Mutating a nanobody against a bacterial GIY-YIG nuclease family protein

The target is a bacterial protein of the GIY-YIG nuclease family, possibly a single domain of it, and the binder is a 112-residue nanobody (VHH).

Target sequence: MLEPDSAPTCRVYIVELDPAVLSERKFVNANPRYVPGKLCLYVGSTALTPAERFANHRRGHKANRFVTRYGIRLRPDFYRHYPPMGRLEAELTEREAALELRAEGFGVWFNV

Starting design: EVQLVESGGGLVQAGGSLRLSCVASGIDVSTAKLAWYRQPPGNERDWVATIGKTKIYYADSVKGRFTVSRDNAKNTLYLQMNSLEPEDTATYYCWDMFNDIWGQGTLVTVSS

Predicted structure:
Amino acid sequence: MLEPDSAPTCRVYIVELDPAVLSERKFVNANPRYVPGKLCLYVGSTALTPAERFANHRRGHKANRFVTRYGIRLRPDFYRHYPPMGRLEAELTEREAALELRAEGFGVWFNV
Amino acid sequence: EVQLVESGGGLVQAGGSLRLSCVASGIDVSTAKLAWYRQPPGNERDWVATIGKTKIYYADSVKGRFTVSRDNAKNTLYLQMNSLEPEDTATYYCWDMFNDIWGQGTLVTVSS
Repeated sequence: MLEPDSAPTCRVYIVELDPAVLSERKFVNANPRYVPGKLCLYVGSTALTPAERFANHRRGHKANRFVTRYGIRLRPDFYRHYPPMGRLEAELTEREAALELRAEGFGVWFNV
Repeated sequence: EVQLVESGGGLVQAGGSLRLSCVASGIDVSTAKLAWYRQPPGNERDWVATIGKTKIYYADSVKGRFTVSRDNAKNTLYLQMNSLEPEDTATYYCWDMFNDIWGQGTLVTVSS
């Protein structure tokens, strides 16, 4: 790949998490504004397709432990509007999306 | 209770224009993250556009032809559709991302 950070090869994606993730102290501590009944979500970015990346999470390959243990399904409704983008922009967008959702009372994890 | 009600669909000739409305209750359109989707006959829902607090995103197939806007006084989201093509024929839905609520849809038929 020829233009690494500016090439639009990365996609933001969002996974719905089983609310059992609320038993995890680290998750709860990251979400002080969580509103009971709101979805719990993971926000990530990847140079793979979201489906391939989610499959890797489920098998434990380079995986986030909340997604491995609690990941239910991709939520394309939440992320399809994001265009493909460079890796640095994708990481910033991932953070912005996660913080926006936290502010609205969702339970959210993302890579820091 | 959050509700979204679409209206303004109908029959229009190719090259024509139509404005759809999505009237919201139980949320404040000025701070919501809202989207338009469409479902062509016999096909899956396709994303059309998303309006957030500061950014608006459009599908490539509608860029330059469709415009999303809000009227905060009427708590209403609009989709202005110009240069309509038969391929734009679909049921159009609005969606509130933060509450995960869909409207019931409004049918647009574009005739040649």

All structures here are computed, and every statement about binding is a prediction drawn from a modeled interface, not a measurement. Residues are numbered sequentially along each chain, not by an antibody scheme.

The starting design sits on helical and loop segments of the target, using all three CDRs and part of its framework. From CDR1, K33 hydrogen-bonds to target H81 and Y82, lies against H81 and forms a salt bridge with target E100. From CDR2, T50 and Y57 also rest on H81, with Y57 extending over target Y82 and P83. Framework W47 packs against target R80 and H81, while framework Y37 lies along R80 and hydrogen-bonds to it and to the backbone of target D77.

In CDR3, W95 covers target D77 and F78, and M97 also touches F78. F98 lies across target E100, L101, E104 and F106, and both its backbone and the neighboring N99 hydrogen-bond to target K38. Binder D100 pairs with target R75 but also sits near the like-charged D77.

Each step mutates the template, meaning the best design so far, and is compared with it. Mutations always refer to binder residues.

Step 1. For binding to the target, F98K is predicted to be very harmful. In the template, this CDR3 phenylalanine spreads its ring over target E100, L101, E104 and F106, and its backbone hydrogen-bonds to target K38. With lysine, no reliable binding pose emerges. A positive charge might seem suited to the nearby glutamates, but a thin, flexible chain probably cannot replace the broad face of the ring.

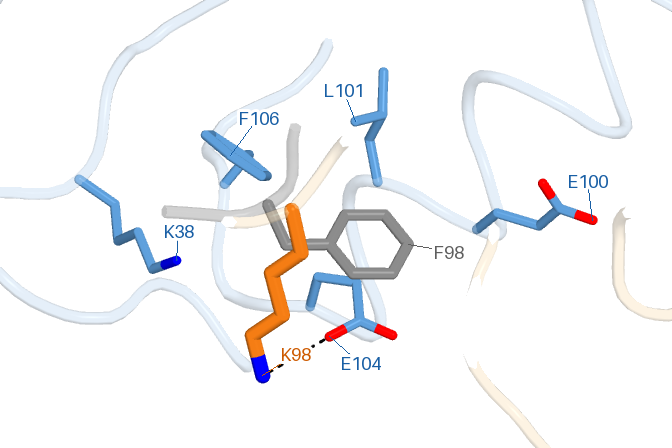
F98K beside target K38, E100, L101, E104 and F106, with the old side chain in gray, the new one in orange and the target's residues in blue. Here and below, any dashes link polar atoms that lie close in one sampled model; only those that persist from model to model count as bonds in the text.

Step 2. Following F98N, the binder is expected to bind far more weakly, and its position on the target becomes uncertain. Asparagine is short and polar. It likely leaves target L101 and F106 without the nonpolar cover that phenylalanine provides.

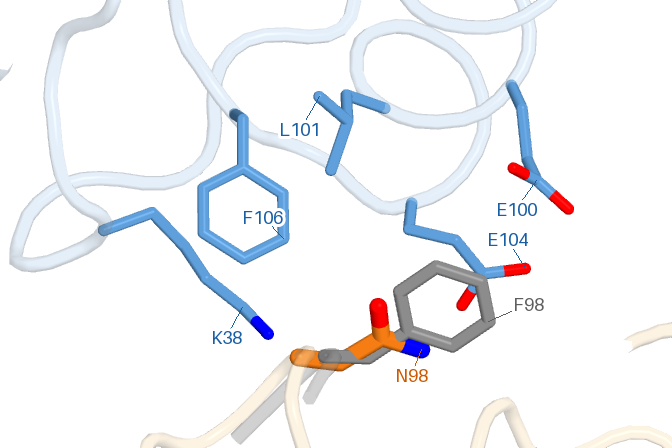
F98N laid onto the template's pose, with target K38, E100, L101, E104 and F106.

Step 3. The predicted affinity with K33D trails that of the template by a wide margin. The CDR1 lysine hydrogen-bonds to target H81 and Y82 and pairs with target E100, whereas the aspartate variant has no dependable pose. Aspartate is probably too short to make the same bonds, and it brings a negative charge toward an acidic partner.

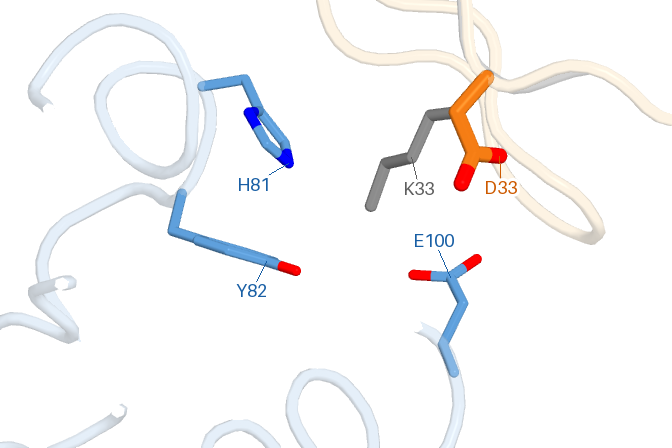
K33D laid onto the template's pose, with target H81, Y82 and E100.

Step 4. F98L is predicted to be severely detrimental to binding, and the complex cannot be modeled with confidence. Leucine keeps the position hydrophobic, so nonpolar character alone appears insufficient. The patch around target L101 and F106 seems to need something larger or flatter.

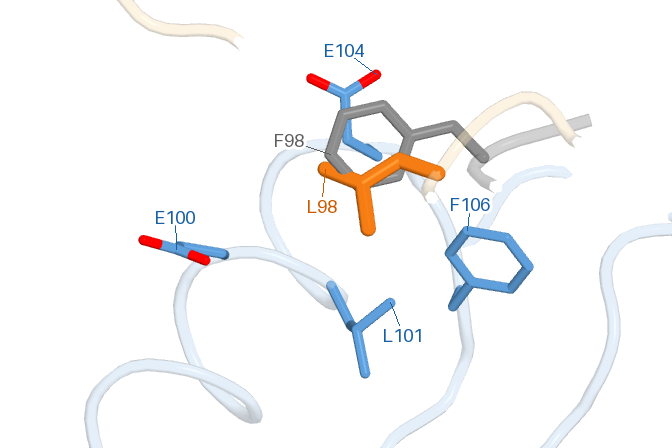
F98L with target E100, L101, E104 and F106.

Step 5. Following M97Q, the modeled binding is about as strong as before. Methionine in CDR3 leans on target F78, and glutamine does the same. The two are similar in length, which may be enough to preserve this contact despite the added polarity. With no clear gain, the template keeps M97.

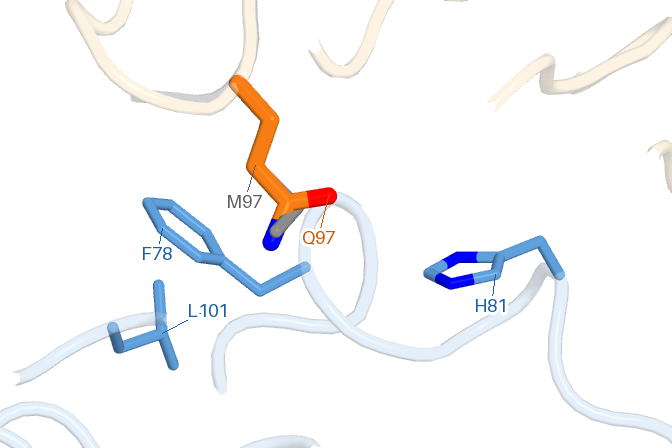
M97Q with target F78, H81 and L101.

Step 6. The computed affinity with F98E falls far below the template's, and no trustworthy pose is found. The mutation removes the ring and puts a carboxylate where target E100 and E104 lie. Repulsion may contribute, but neutral and positive replacements fare badly too, so the missing ring is the simpler explanation.

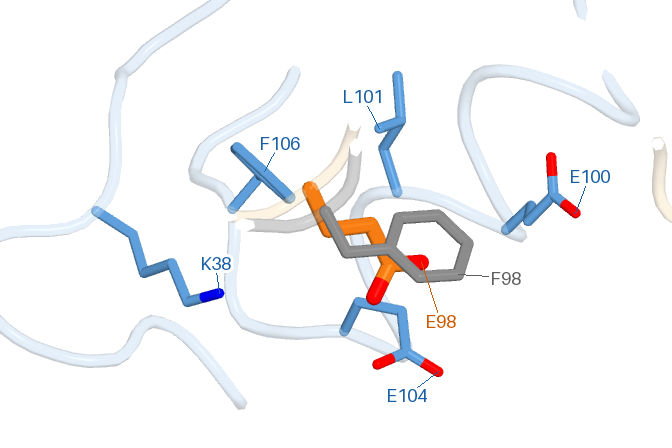
F98E laid onto the template's pose, with target K38, E100, L101, E104 and F106.

Step 7. For predicted binding, K53R is beneficial. The CDR2 lysine has no consistent contact with the target, while arginine just reaches target E104. Its longer reach and broad positive head plausibly suit that acidic residue. The contact is faint, however, and binder W95 loses its packing against target F78, so the contacts explain the gain only in part. K53R enters the template.

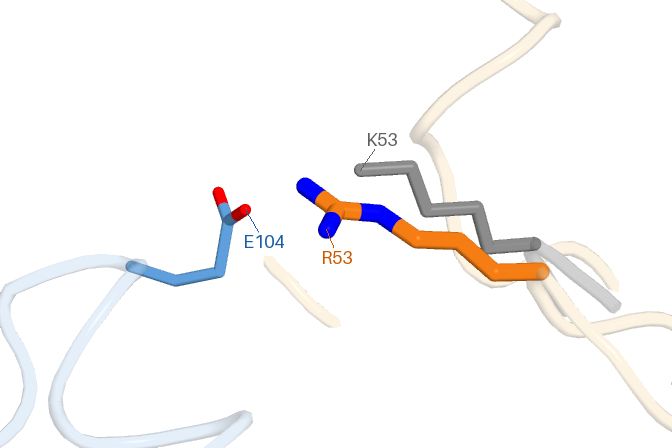
K53R with target E104.

Step 8. Following W95R, the binder is predicted to bind more weakly. The CDR3 tryptophan rests against target D77, and arginine turns that contact into a salt bridge. Elsewhere, binder Y37 loses both its hydrogen bond and its packing with target R80, and binder M97 comes away from target F78. The new charge pair apparently does not repay these losses, perhaps because a ring at 95 helps seat its neighbors. W95 stays.

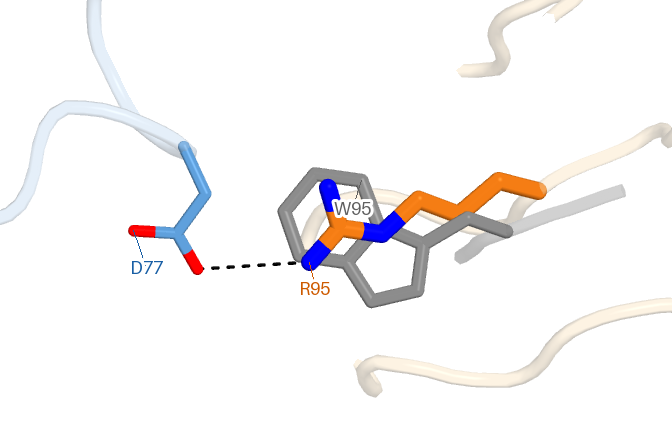
W95R with target D77.

Step 9. The expected affinity with F98W roughly equals that of the template. Tryptophan still covers target E100, L101 and E104, although the contact with F106 and the backbone hydrogen bond to K38 disappear. Set against the earlier replacements here, this suggests that a broad aromatic face is what the position needs. The larger ring offers no net advantage, and F98 is retained.

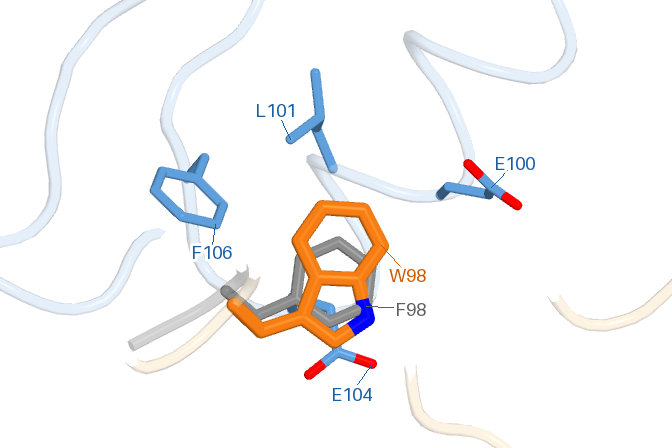
F98W with target E100, L101, E104 and F106.

Step 10. K33G is predicted to do great harm to binding, leaving no well-defined pose. Glycine has no side chain to bond with target H81, Y82 or E100, and it may also loosen CDR1. Since it adds no negative charge, the loss of lysine itself is probably enough to account for the result with aspartate as well.

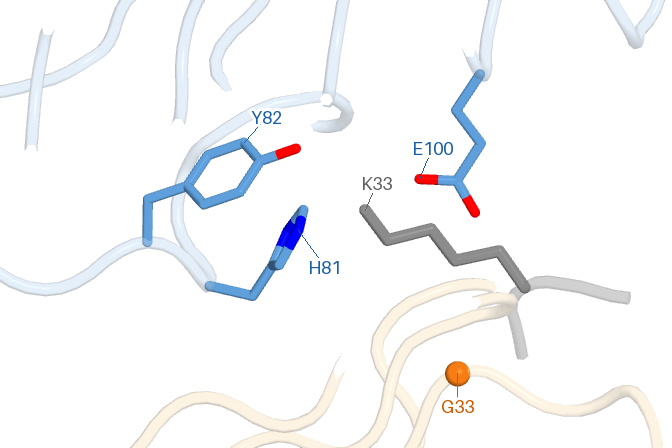
K33G with target H81, Y82 and E100.

Step 11. Following R53P+Y57S, the modeled binding is weaker. In CDR2, proline gives up arginine's light touch on target E104, and serine only grazes target H81 where tyrosine covered H81, Y82 and P83. Binder K33 loses its hydrogen bond to Y82, and binder Y37 lets go of target R80. In exchange, Y37 bonds to the target D77 backbone, binder W95 regains target F78, and binder N99 bonds to target K38. Thinner coverage of the H81 loop is a plausible cause, but the effects of the two mutations cannot be separated. Neither is kept.

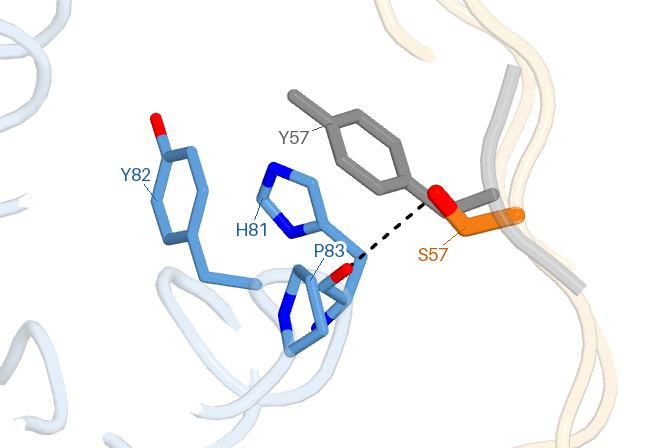
Y57S, one of the two mutations in this step, with target H81, Y82 and P83.

Step 12. The predicted affinity with F98V lags far behind the template's, and the binder has no convincing placement. Valine is hydrophobic but small and branched close to the backbone. Like leucine, it probably cannot span the surface from target E100 to F106 that phenylalanine covers.

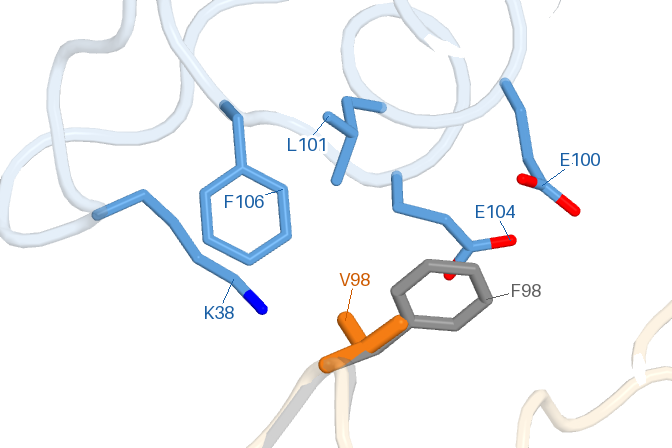
F98V laid onto the template's pose, with target K38, E100, L101, E104 and F106.

Step 13. K33D, now made on the template carrying R53, is again predicted to be very harmful. Once more there is no reliable pose. The arginine near target E104 does not appear to make up for losing the lysine's bonds to target H81, Y82 and E100.

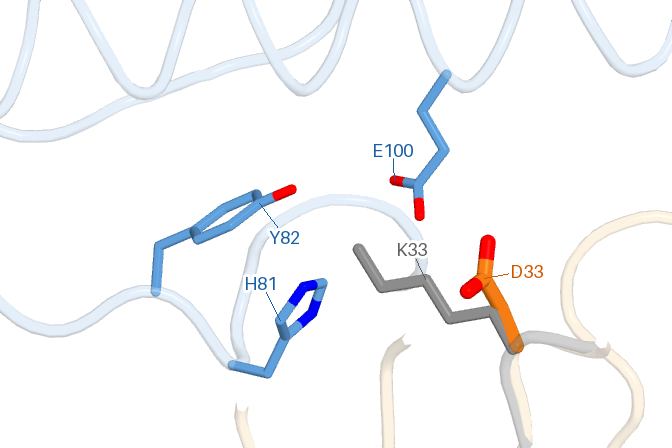
K33D laid onto the pose of the R53 template, with target H81, Y82 and E100.

Step 14. Following M97Y, the binder is expected to bind more strongly. Methionine touches only target F78. Tyrosine keeps that contact, adds packing against target H81 and hydrogen-bonds to the F78 backbone. A ring with a polar tip seems to suit this spot between two target rings, reaching partners that neither methionine nor glutamine engages. M97Y is carried forward.

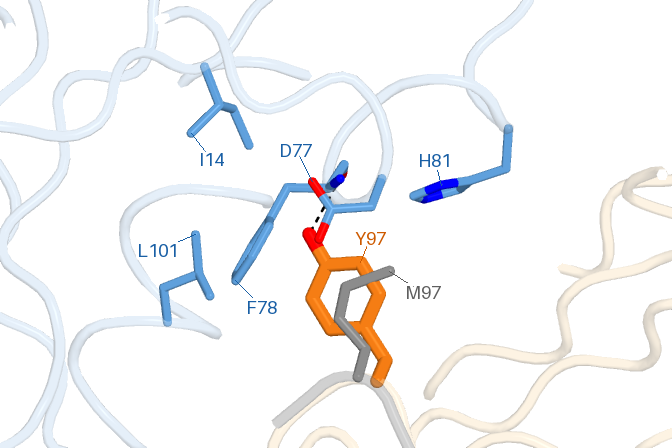
M97Y with target I14, D77, F78, H81 and L101.

Step 15. The computed affinity with Y57W+W95F exceeds that of the template. At 57, tryptophan packs against target H81 alone, where tyrosine also reached Y82 and P83. At 95, phenylalanine touches target F78 as well as D77. Around them, binder Y37 gains a hydrogen bond to the D77 backbone, and framework D46 forms a salt bridge with target R80. Binder Y97 shifts its hydrogen bond from the F78 backbone to H81, and binder F98 loses contact with target L101. The pair may let the nanobody settle more closely on the target's D77 to H81 stretch, though neither mutation can be credited alone. Both join the template.

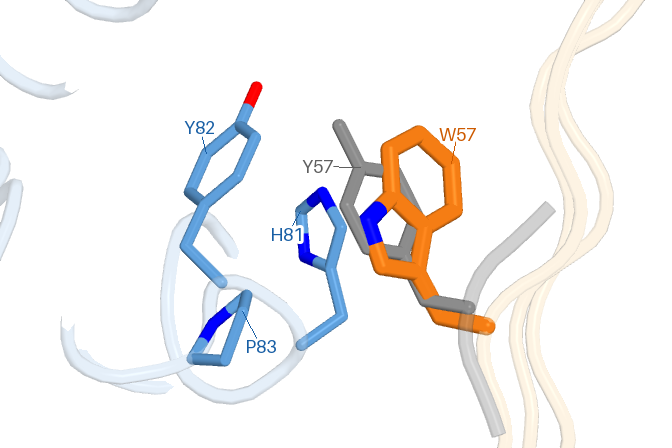
Y57W, one of the two mutations in this step, with target H81, Y82 and P83.

Step 16. For binding to the target, N99P is predicted to be highly damaging, and no secure pose remains. The CDR3 asparagine only brushes target K38 and F106 in the template, so its lost contacts hardly explain so large a drop. Proline restricts the backbone and removes an amide hydrogen, which may distort the loop that presents binder F98 and D100. N99 stays.

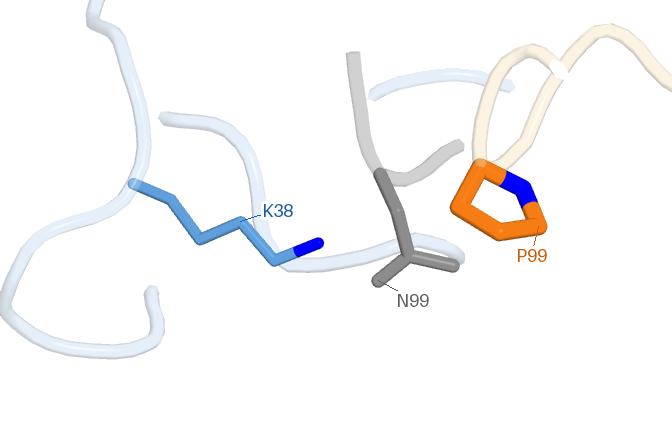
N99P with target K38.

The best design overall is the one from step 15, which carries K53R+Y57W+W95F+M97Y. It is predicted to bind far better than the starting design, and its interface is modeled with confidence. In this model, R53 forms a salt bridge with target E104, binder D100 lies against target L39 and F78 while pairing with R75, and framework W102 rests on target D77.

Final design: EVQLVESGGGLVQAGGSLRLSCVASGIDVSTAKLAWYRQPPGNERDWVATIGRTKIWYADSVKGRFTVSRDNAKNTLYLQMNSLEPEDTATYYCFDYFNDIWGQGTLVTVSS

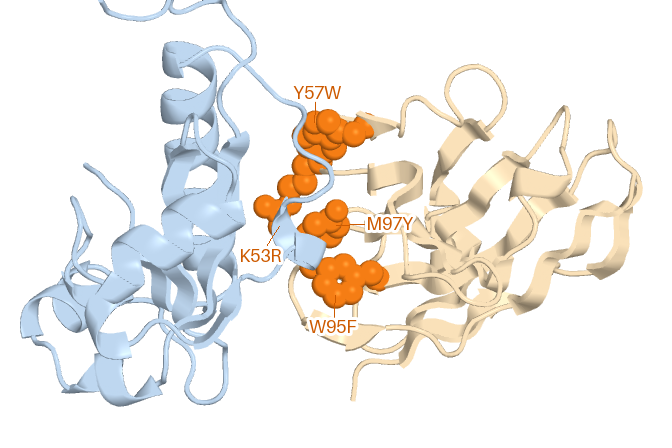
The whole final complex, with the target in pale blue, the binder in pale orange and the side chains that differ from the start as orange spheres.

Against this target, the predictions favor two anchors on the binder. One is lysine at 33, bonded to target H81, Y82 and E100. The other is a broad aromatic at 98, either phenylalanine or tryptophan, lying over the target helix that carries E100 and E104.

Around these anchors, the predictions favor rings against target D77, F78 and H81. Tyrosine at 97 supplies both packing and a hydrogen bond, and phenylalanine at 95 with tryptophan at 57 is favored as a pair. Arginine at 53 is preferred to lysine near target E104. Binder Y37, D46, W47, T50, D100 and W102 also contact the target in the final model, but their preferences are untested.

The predictions argue against aspartate or glycine at 33, against aliphatic, small polar or charged residues at 98, and against proline at 99. They also disfavor proline at 53 combined with serine at 57, and arginine in place of the ring at 95, even though it makes a salt bridge.